Q: A tryptophan sits on a strand in the binding site of this target, an IPExxxVDY family protein from Cytophagales, or possibly one domain of it.

The target sequence: MHTSITQMQYNAAEKTFEVSLRVFTDDFEEALTKENNNQRVRLSDKDANGPLVERYLRKHFGLTNPSRQRKPFRYIGKEQEVDATWIYIEIPYAESVQGSTLQQSLLMEVFDDQINLVNVAYLAEKKTVLFRKNSPQQVLNW

The starting minibinder, 83 residues long: QLYPPREAFYLEGFEPFDYEELKKMSDEEIIERVREIVEKFGTKEIVEEFKKGDAEAVVALLAMHGFISREMFPILEEVLKKQ

Co-folded model of the target and the binder:
């Protein structure tokens, strides 16, 4: 099986979700290679892959408010850790989380058995949302 | 590092599985050890997935928090499906 985890922490003072995604580096390189017209991608610290990573993320990760507006996010960066890649983004978000929709479809176009877990910490409450290829988008219930 | 510190990767007082030890454990021992981790560390949703026997959700949690490595996935998937 293949898996990733995402931590979403709401910063109420800044009205922003601080988001960290952890994927296995070899799995991510396969997905990025496909995004890069099948031209081999290798990830390392301080590589030049930032624009490719950002383009990939915008296709597969996003938060949509209850008014059906997909919220823009800021790509902060990435970092290599032994056999995994950490990806950092921020999502300015001042709307209700109740009835919002989260997309987390990273790697699902490569692996049919991909499981993506998202831990959402919002206003002193923490919940886990589970994404599979047949359910790459989930409505958040708060 | 701006977001969840990597140091939260390990729970205090809990050790990752060792592959050679895991291969020697009975299914019941594995399930009980996993239950302890899930009940201590998991959200309500993950606890429910464990009770339903959703092995993939539990393996994902364990892997991403460093309790297991990828070579252990097949063993844990098979054992956790049996509960």
């Amino acid at each position: 099986m293949h898996t990733s985890i995402t931590q979403m922490q709401y910063n109420a003072a800044e009205k922003t979700f601080e988001v960290s995604l952890r994927v296995f580096t070899d799995d991510f390189e396969e997905a990025l290679t496909k995004e890069n017209n099948n031209q081999r991608v290798r990830l390392s610290d301080k590589d030049a892959n930032g624009p490719l990573v950002e383009r990939y993320l915008r296709k597969h990760f996003g938060l949509t408010n209850p008014s059906r507006q997909r919220k823009p996010f800021r790509y902060i960066g990435k970092e290599q850790e032994v056999d995994a890649t950490w990806i950092y983004i921020e999502i300015p978000y001042a709307e209700s989380v109740q009835g919002s929709t989260l997309q987390q479809s990273l790697l699902m176009e490569v692996f049919d058995d991909q499981i993506n877990l998202v831990n959402v910490a919002y206003l002193a409450e923490k919940k886990t949302v589970l994404f599979r290829k047949n359910s790459p988008q989930q409505v958040l219930n708060w | 590092q701006l977001y969840p510190p990597r140091e939260a990767f390990y729970l205090e007082g809990f050790e990752p599985f060792d592959y050679e030890e895991l291969k020697k454990m009975s299914d019941e021992e594995i399930i009980e050890r996993v239950r302890e981790i899930v009940e201590k560390f998991g959200t309500k949703e993950i606890v429910e997935e464990f009770k339903k026997g959703d092995a993939e959700a539990v393996v994902a949690l364990l892997a991403m928090h460093g309790f297991i490595s990828r070579e252990m996935f097949p063993i844990l998937e098979e054992v956790l499906k049996k509960q």

What kind of evidence is there?

A: Every structure and outcome here is computed, and no affinity is measured. Each design is compared with the parent sequence, the best so far. Substitutions are in the binder; the residues they touch are the target's.

Q: Binder Asp54 forms a salt bridge with Arg132, Ala60 packs against Leu117, and Glu77 against Met1. What happens to binding with D54E, A60R and E77R?

A: It is predicted to get much weaker, so the parent sequence stays. No reliable pose emerges. Arginine may be too large for the alanine's hydrophobic spot, but any of the three could be responsible.

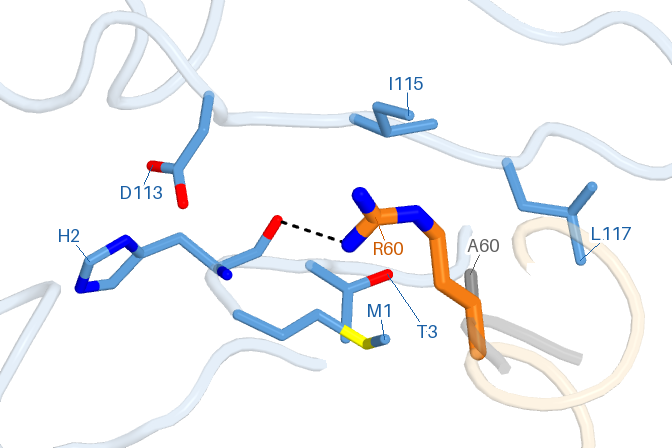
A60R near target Thr3, Ile115 and Leu117, with the old side chain gray, the new one orange and target residues blue. In every panel, a dashed line is a polar contact in that particular model; the discussion ignores those that don't recur across predictions.

Q: Binder Leu2 grazes Ile76, Leu11 has no steady partner, and Phe73 rests on Met1, Thr3 and Phe24. Which way does binding move with L2I, L11F and F73M?

A: Upward, by prediction, and all three enter the parent sequence. Ile2 packs against Tyr88, Phe11 stays unengaged, and Met73 keeps Met1 and Phe24. Binder Met64 also reaches Phe24, perhaps accommodated by a more flexible neighbor.

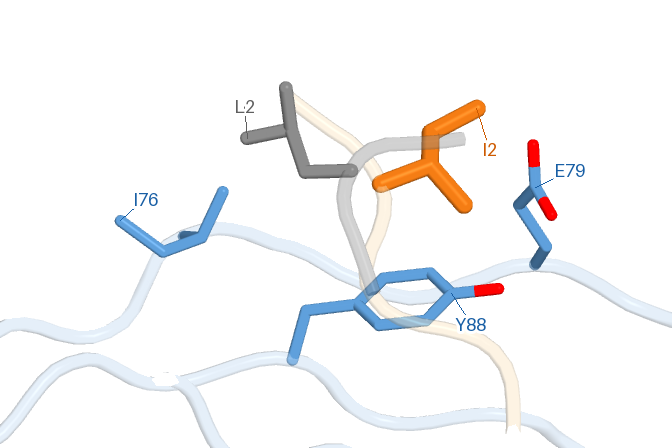
L2I with target Ile76, Glu79 and Tyr88.

Q: Binder Glu7 has no lasting contact, His65 lies against Ile5, and Met73 against Met1 and Phe24. Should E7M, H65A and M73S go into affinity maturation?

A: No; they are predicted to undermine binding badly. Met7 only brushes Gln7, Ala65 trades Ile5 for a faint touch on Arg22, and Ser73 keeps just Met1. The smaller side chains probably leave hydrophobic surface uncovered.

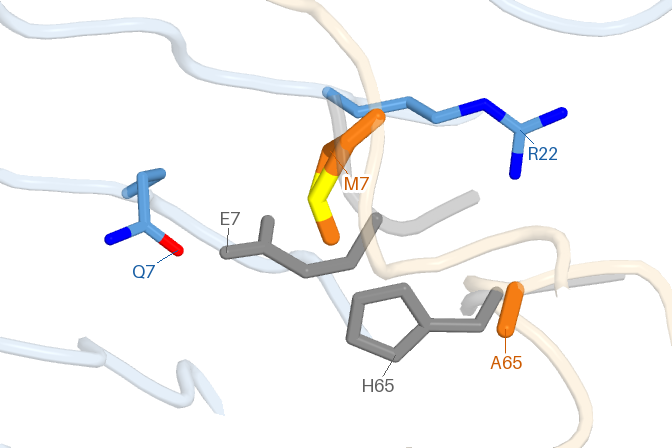
E7M and H65A with target Gln7 and Arg22, the old binder laid onto the new pose.

Q: Binder Pro5 packs against Gln7 and Trp86, and Leu61 against Leu117. Glu45 touches Lys127 and Thr128, hydrogen bonding to the latter's backbone. Is P5G, E45Q and L61W a gain, a loss or neutral?

A: A predicted gain, and all three carry forward. Gly5 skims Ser20, Gln45 keeps only its Thr128 packing, and Trp61 stays on Leu117, while binder Ala60 shifts from Leu117 to Ile115. These contacts don't readily explain the improvement.

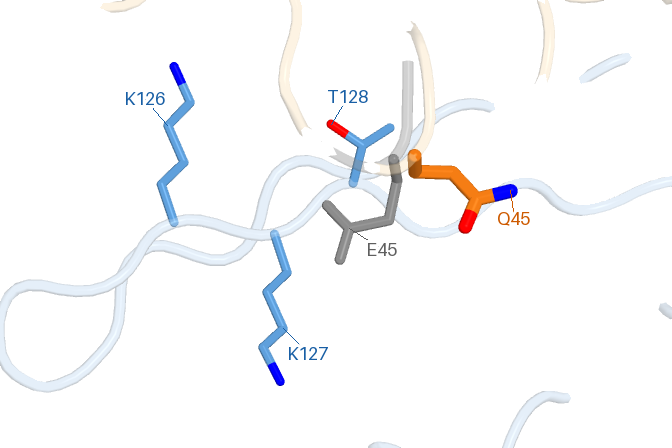
E45Q with target Lys126, Lys127 and Thr128.

Q: Binder Tyr3 touches Glu18, Ile76, Tyr88 and Glu90, hydrogen bonding to the last. Arg70 lies on Phe24 and forms salt bridges with Asp26 and Asp27, while Met73 touches Met1 and Phe24. What do Y3V, R70F and M73L do?

A: Predicted binding falls sharply. Val3 retains only Tyr88, Phe70 only Phe24, and Leu73 nothing steady. Losing both packing and charge pairing is the likely cost.

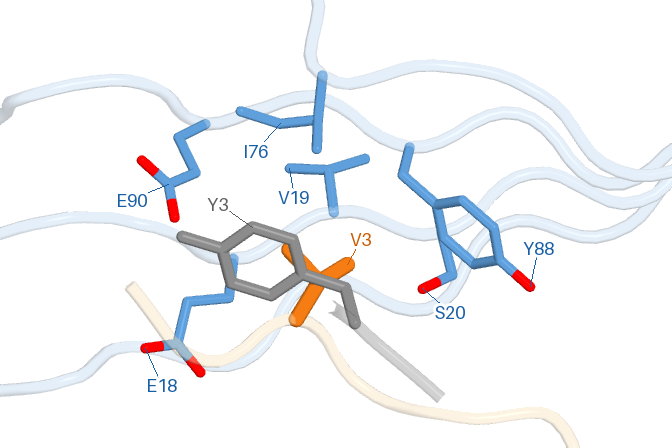
Y3V with target Glu18, Ile76, Tyr88 and Glu90.

Q: Binder Phe9 sits against Ile5, Gln7 and Trp86, Val59 against Met1, and Arg70 against Phe24 and the two aspartates. In which direction do F9V, V59W and R70N take binding?

A: Downward, in the prediction. Val9 misses Ile5, Trp59 still touches Met1, and Asn70 loses steady contact. A short, neutral asparagine cannot replace the salt bridges, which probably contributes.

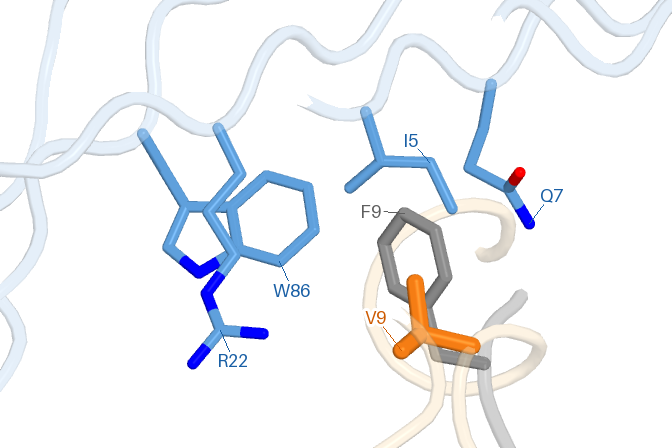
F9V with target Ile5, Gln7 and Trp86.

Q: Binder Phe9 has those same partners, while loop residues Phe14 and Ser69 have no steady ones. Do F9L, F14Y and S69A belong in affinity maturation?

A: Yes; they are predicted to boost binding and join the parent sequence. Leu9 keeps all three partners, and Tyr14 and Ala69 remain unengaged. Binder Gly5 gains a backbone hydrogen bond to Gln7, and Arg6 gains a salt bridge with Glu81 and a hydrogen bond to Tyr88. Leucine may let the first helix settle better, though its effect isn't isolated.

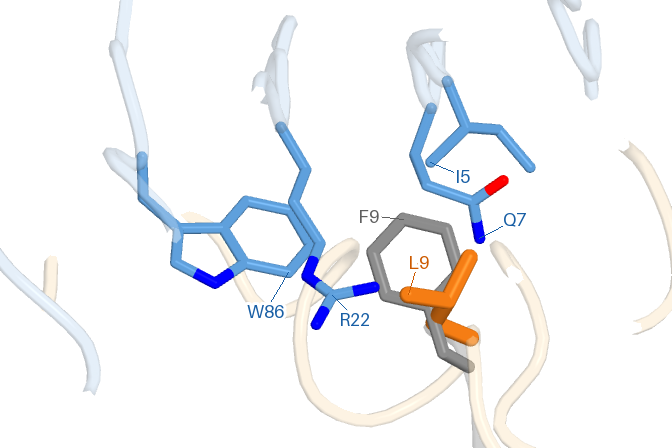
F9L with target Ile5, Gln7 and Trp86.

Q: Binder Met64 spans Thr3, Ser4, Ile5, Phe24 and Leu117. Arg70 holds Phe24 and the aspartates, and Glu77 touches Met1. How would you label M64I, R70H and E77D?

A: A large predicted loss. Ile64 no longer meets Phe24, and His70 and Asp77 merely graze Met1. All three are shorter, so lost reach plausibly matters, along with the missing salt bridges.

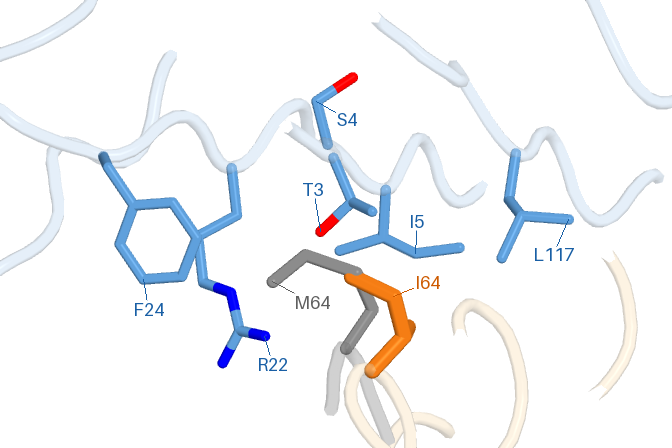
M64I with target Thr3, Ser4, Ile5, Phe24 and Leu117.

Q: Binder Gln1, Phe11 and Ala63 lightly touch Glu79, Lys126 and Arg22, respectively. What happens with Q1L, F11L and A63R?

A: Binding is predicted to get far weaker. Neither leucine has a steady partner. Arg63 lands on Phe24, which binder Met64 loses, and comes close to Arg22. Crowding and repulsion between positive charges are likely causes.

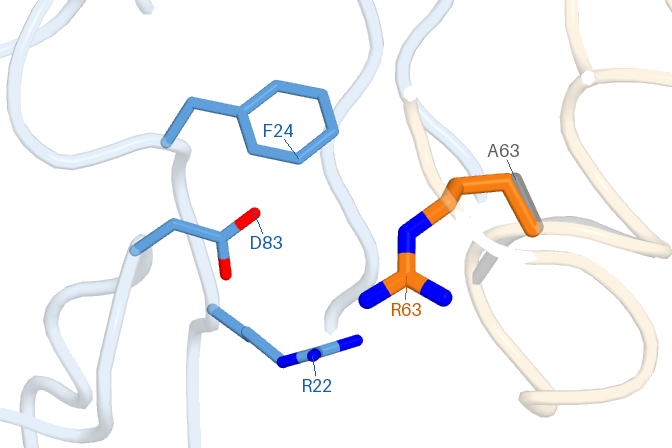
A63R with target Arg22, Phe24 and Asp83.

Q: Binder Tyr3 rests on Ile76 and Tyr88, and Trp61 on Leu117. His65 packs against Ile5 and hydrogen bonds to Asn119. Which way does binding go with Y3F, W61V and H65E?

A: Down, as modelled. The new residues keep those contacts, and Phe3 adds Glu90. However, the binder's first helix loses its Gly5 bond to Gln7, Arg6 bridge to Glu81 and Leu9 packing on Ile5, suggesting a subtly poorer fit.

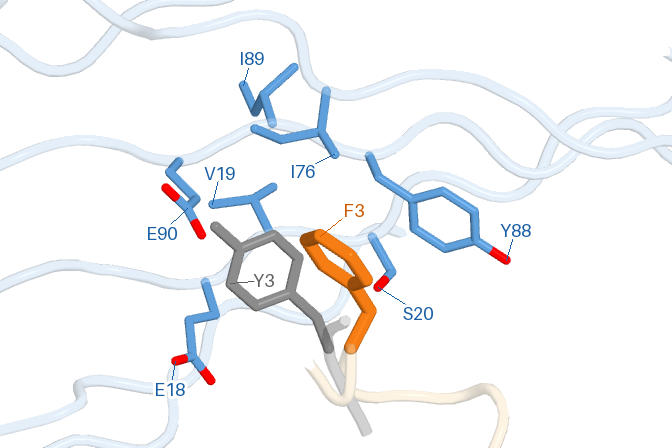
Y3F with target Ile76, Tyr88 and Glu90.

Q: Binder Glu49 lies against Leu130, His65 engages Ile5 and Asn119, and Arg70 has Phe24 and its salt bridges. Should E49S, H65F and R70Y advance?

A: No; predicted binding suffers greatly. Ser49 loses Leu130, and Phe65 touches Ile5, Gln7 and Asn119 without the hydrogen bond. Tyr70 keeps only Phe24, again suggesting that a ring cannot replace the positive charge.

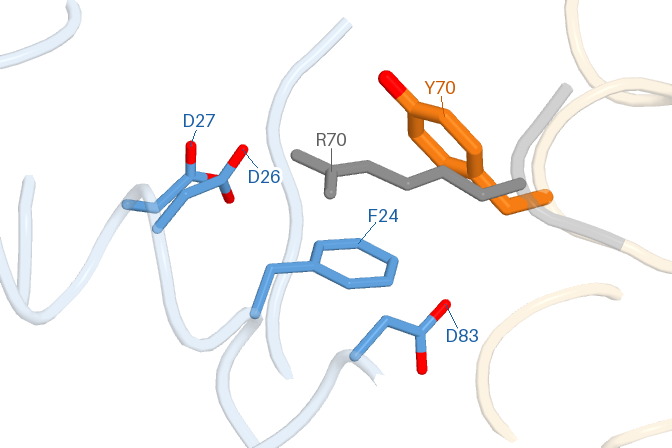
R70Y with target Phe24, Asp26 and Asp27.

Q: Binder Gln45 touches Thr128, Glu49 touches Leu130, and Met73 now touches only Met1. Gain, loss or neutral for Q45F, E49I and M73F?

A: A predicted loss. Phe45 spreads over Leu117, Thr128 and Leu130, Ile49 barely reaches Leu130, and Phe73 adds Thr3 and Phe24. Yet binder Gly5 loses its bond to Gln7, and Leu9 leaves Ile5 and Trp86. Extra bulk may unseat the first helix.

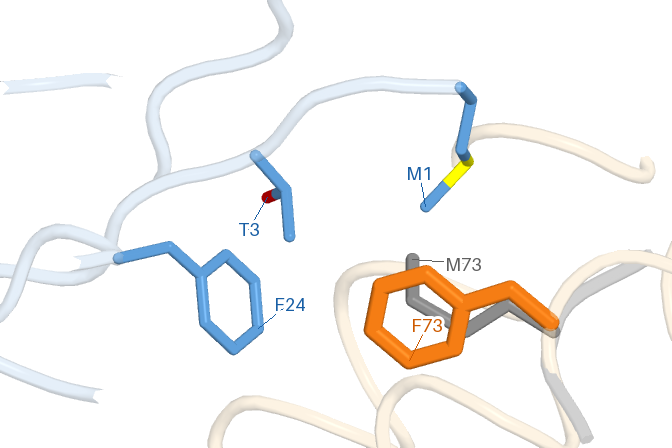
M73F with target Met1, Thr3 and Phe24.

Q: Binder Phe11 brushes Lys126, Ala60 sits on Thr3 and Ile115, and Glu77 on Met1. What follows from F11L, A60P and E77L?

A: Weaker predicted binding. Leu11 has no steady contact, Pro60 swaps Ile115 for Met1, and Leu77 stays on Met1. Proline may distort its helix, where binder Val59 loses Met1 and Met64 loses Leu117.

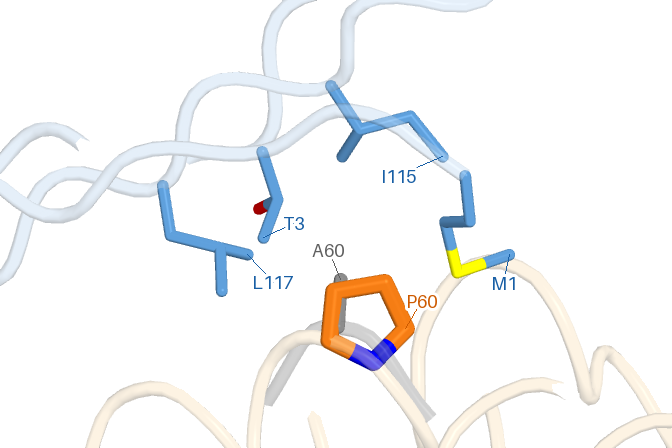
A60P with target Met1, Thr3, Ile115 and Leu117.

Q: Binder Arg6 pairs with Glu79 and Glu81, packs against Trp86 and hydrogen bonds to Tyr88. Met73 and Glu77 touch Met1. What direction do R6K, M73P and E77M give?

A: Downward, computationally. Lys6 keeps both salt bridges and Trp86 but loses the Tyr88 bond, while Pro73 and Met77 still touch Met1. The missing bond or a proline-strained helix could be responsible.

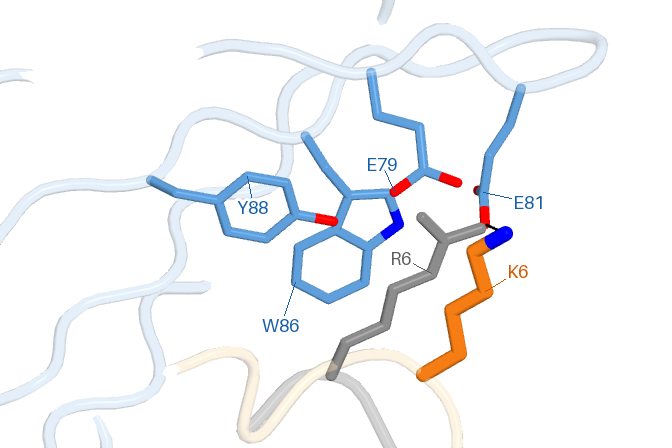
R6K with target Glu79, Glu81, Trp86 and Tyr88.

Q: Binder Tyr3 packs against Ile76 and Tyr88, Pro4 skims Gln9 and Glu18, and Lys52 has no steady partner. Should Y3F, P4L and K52E go into maturation?

A: They are optional; predicted binding is about the same, and the parent sequence stays. Phe3 keeps Tyr88, Leu4 grazes Gln9, and Glu52 remains unengaged. Binder Glu56 gains a salt bridge with Arg132. The tyrosine's hydroxyl seems dispensable here.

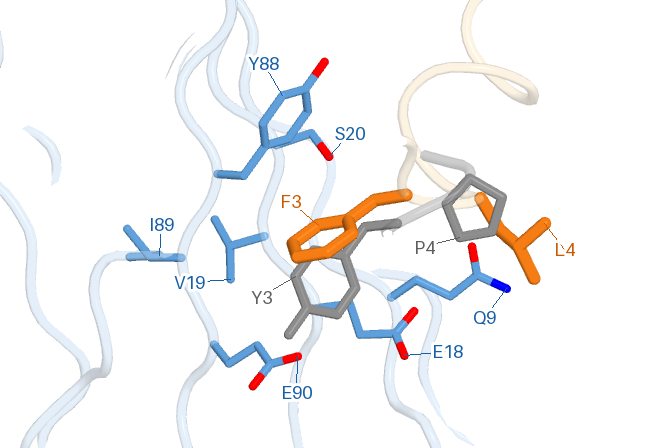
Y3F and P4L with target Gln9, Glu18 and Tyr88.

Q: Binder Ile2 grazes Ile76, Gly5 makes backbone hydrogen bonds to Gln7 and Gln9, and Met73 touches Met1. What label fits I2L, G5P and M73F?

A: A predicted loss. Leu2 has no steady partner, and Phe73 adds Thr3 and Phe24. Pro5 packs against Gln7 and Glu18 without those hydrogen bonds, possibly because proline has no backbone NH to donate.

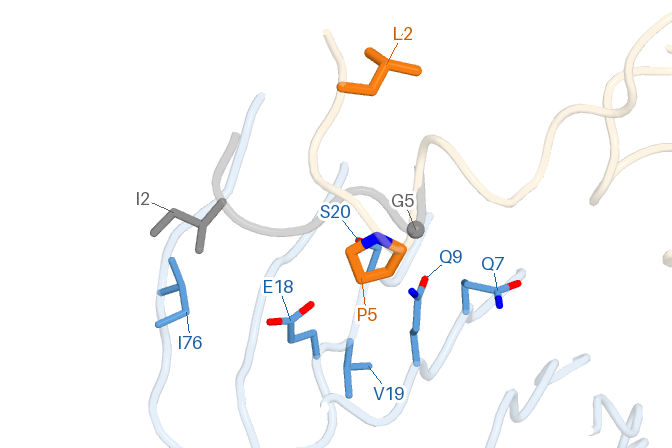
G5P and I2L with target Gln7, Gln9, Glu18 and Ile76.

Q: Which design is best overall?

A: The one combining L2I, P5G, F9L, L11F, F14Y, E45Q, L61W, S69A and F73M. It is predicted to bind far better than the start, with a confidently modelled interface.

Its sequence: QIYPGREALYFEGYEPFDYEELKKMSDEEIIERVREIVEKFGTKQIVEEFKKGDAEAVVAWLAMHGFIAREMMPILEEVLKKQ

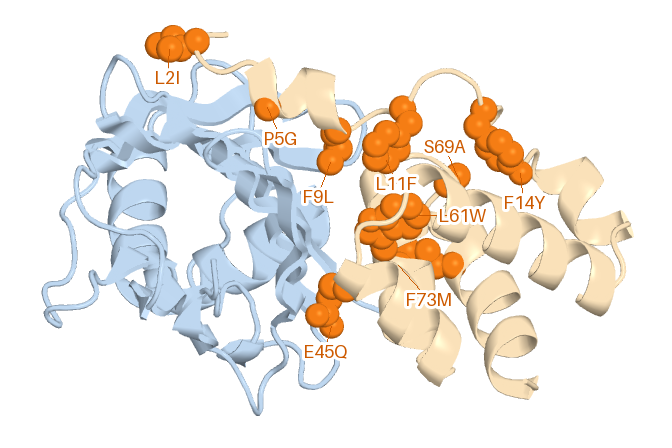
The whole final complex, with the target pale blue, the binder pale orange and side chains that differ from the start as orange spheres.

Q: What does this target want from a binder?

A: The predictions favor arginine at binder positions 6 and 70, each facing an acidic pair and an aromatic ring: Glu79, Glu81 and Trp86 for the first, Asp26, Asp27 and Phe24 for the second. Between them, binder Leu9, Ala60, Trp61 and Met64 cover the strand surface that includes Ile5, Trp86, Ile115 and Leu117, and His65 bonds to Asn119.

They also favor an aromatic ring at binder position 3 against Tyr88, glycine at 5 for backbone bonding, and flexible methionine at 73 against Met1. At the edge, binder Thr43 and Gln45 hold Thr128, and Asp54 pairs with Arg132.

Since substitutions come in groups, individual preferences remain inferences. The predictions argue against replacing Arg70, placing positive charge beside target Arg22, shrinking binder residues 61, 64 or 65, and putting proline at 5, 60 or 73.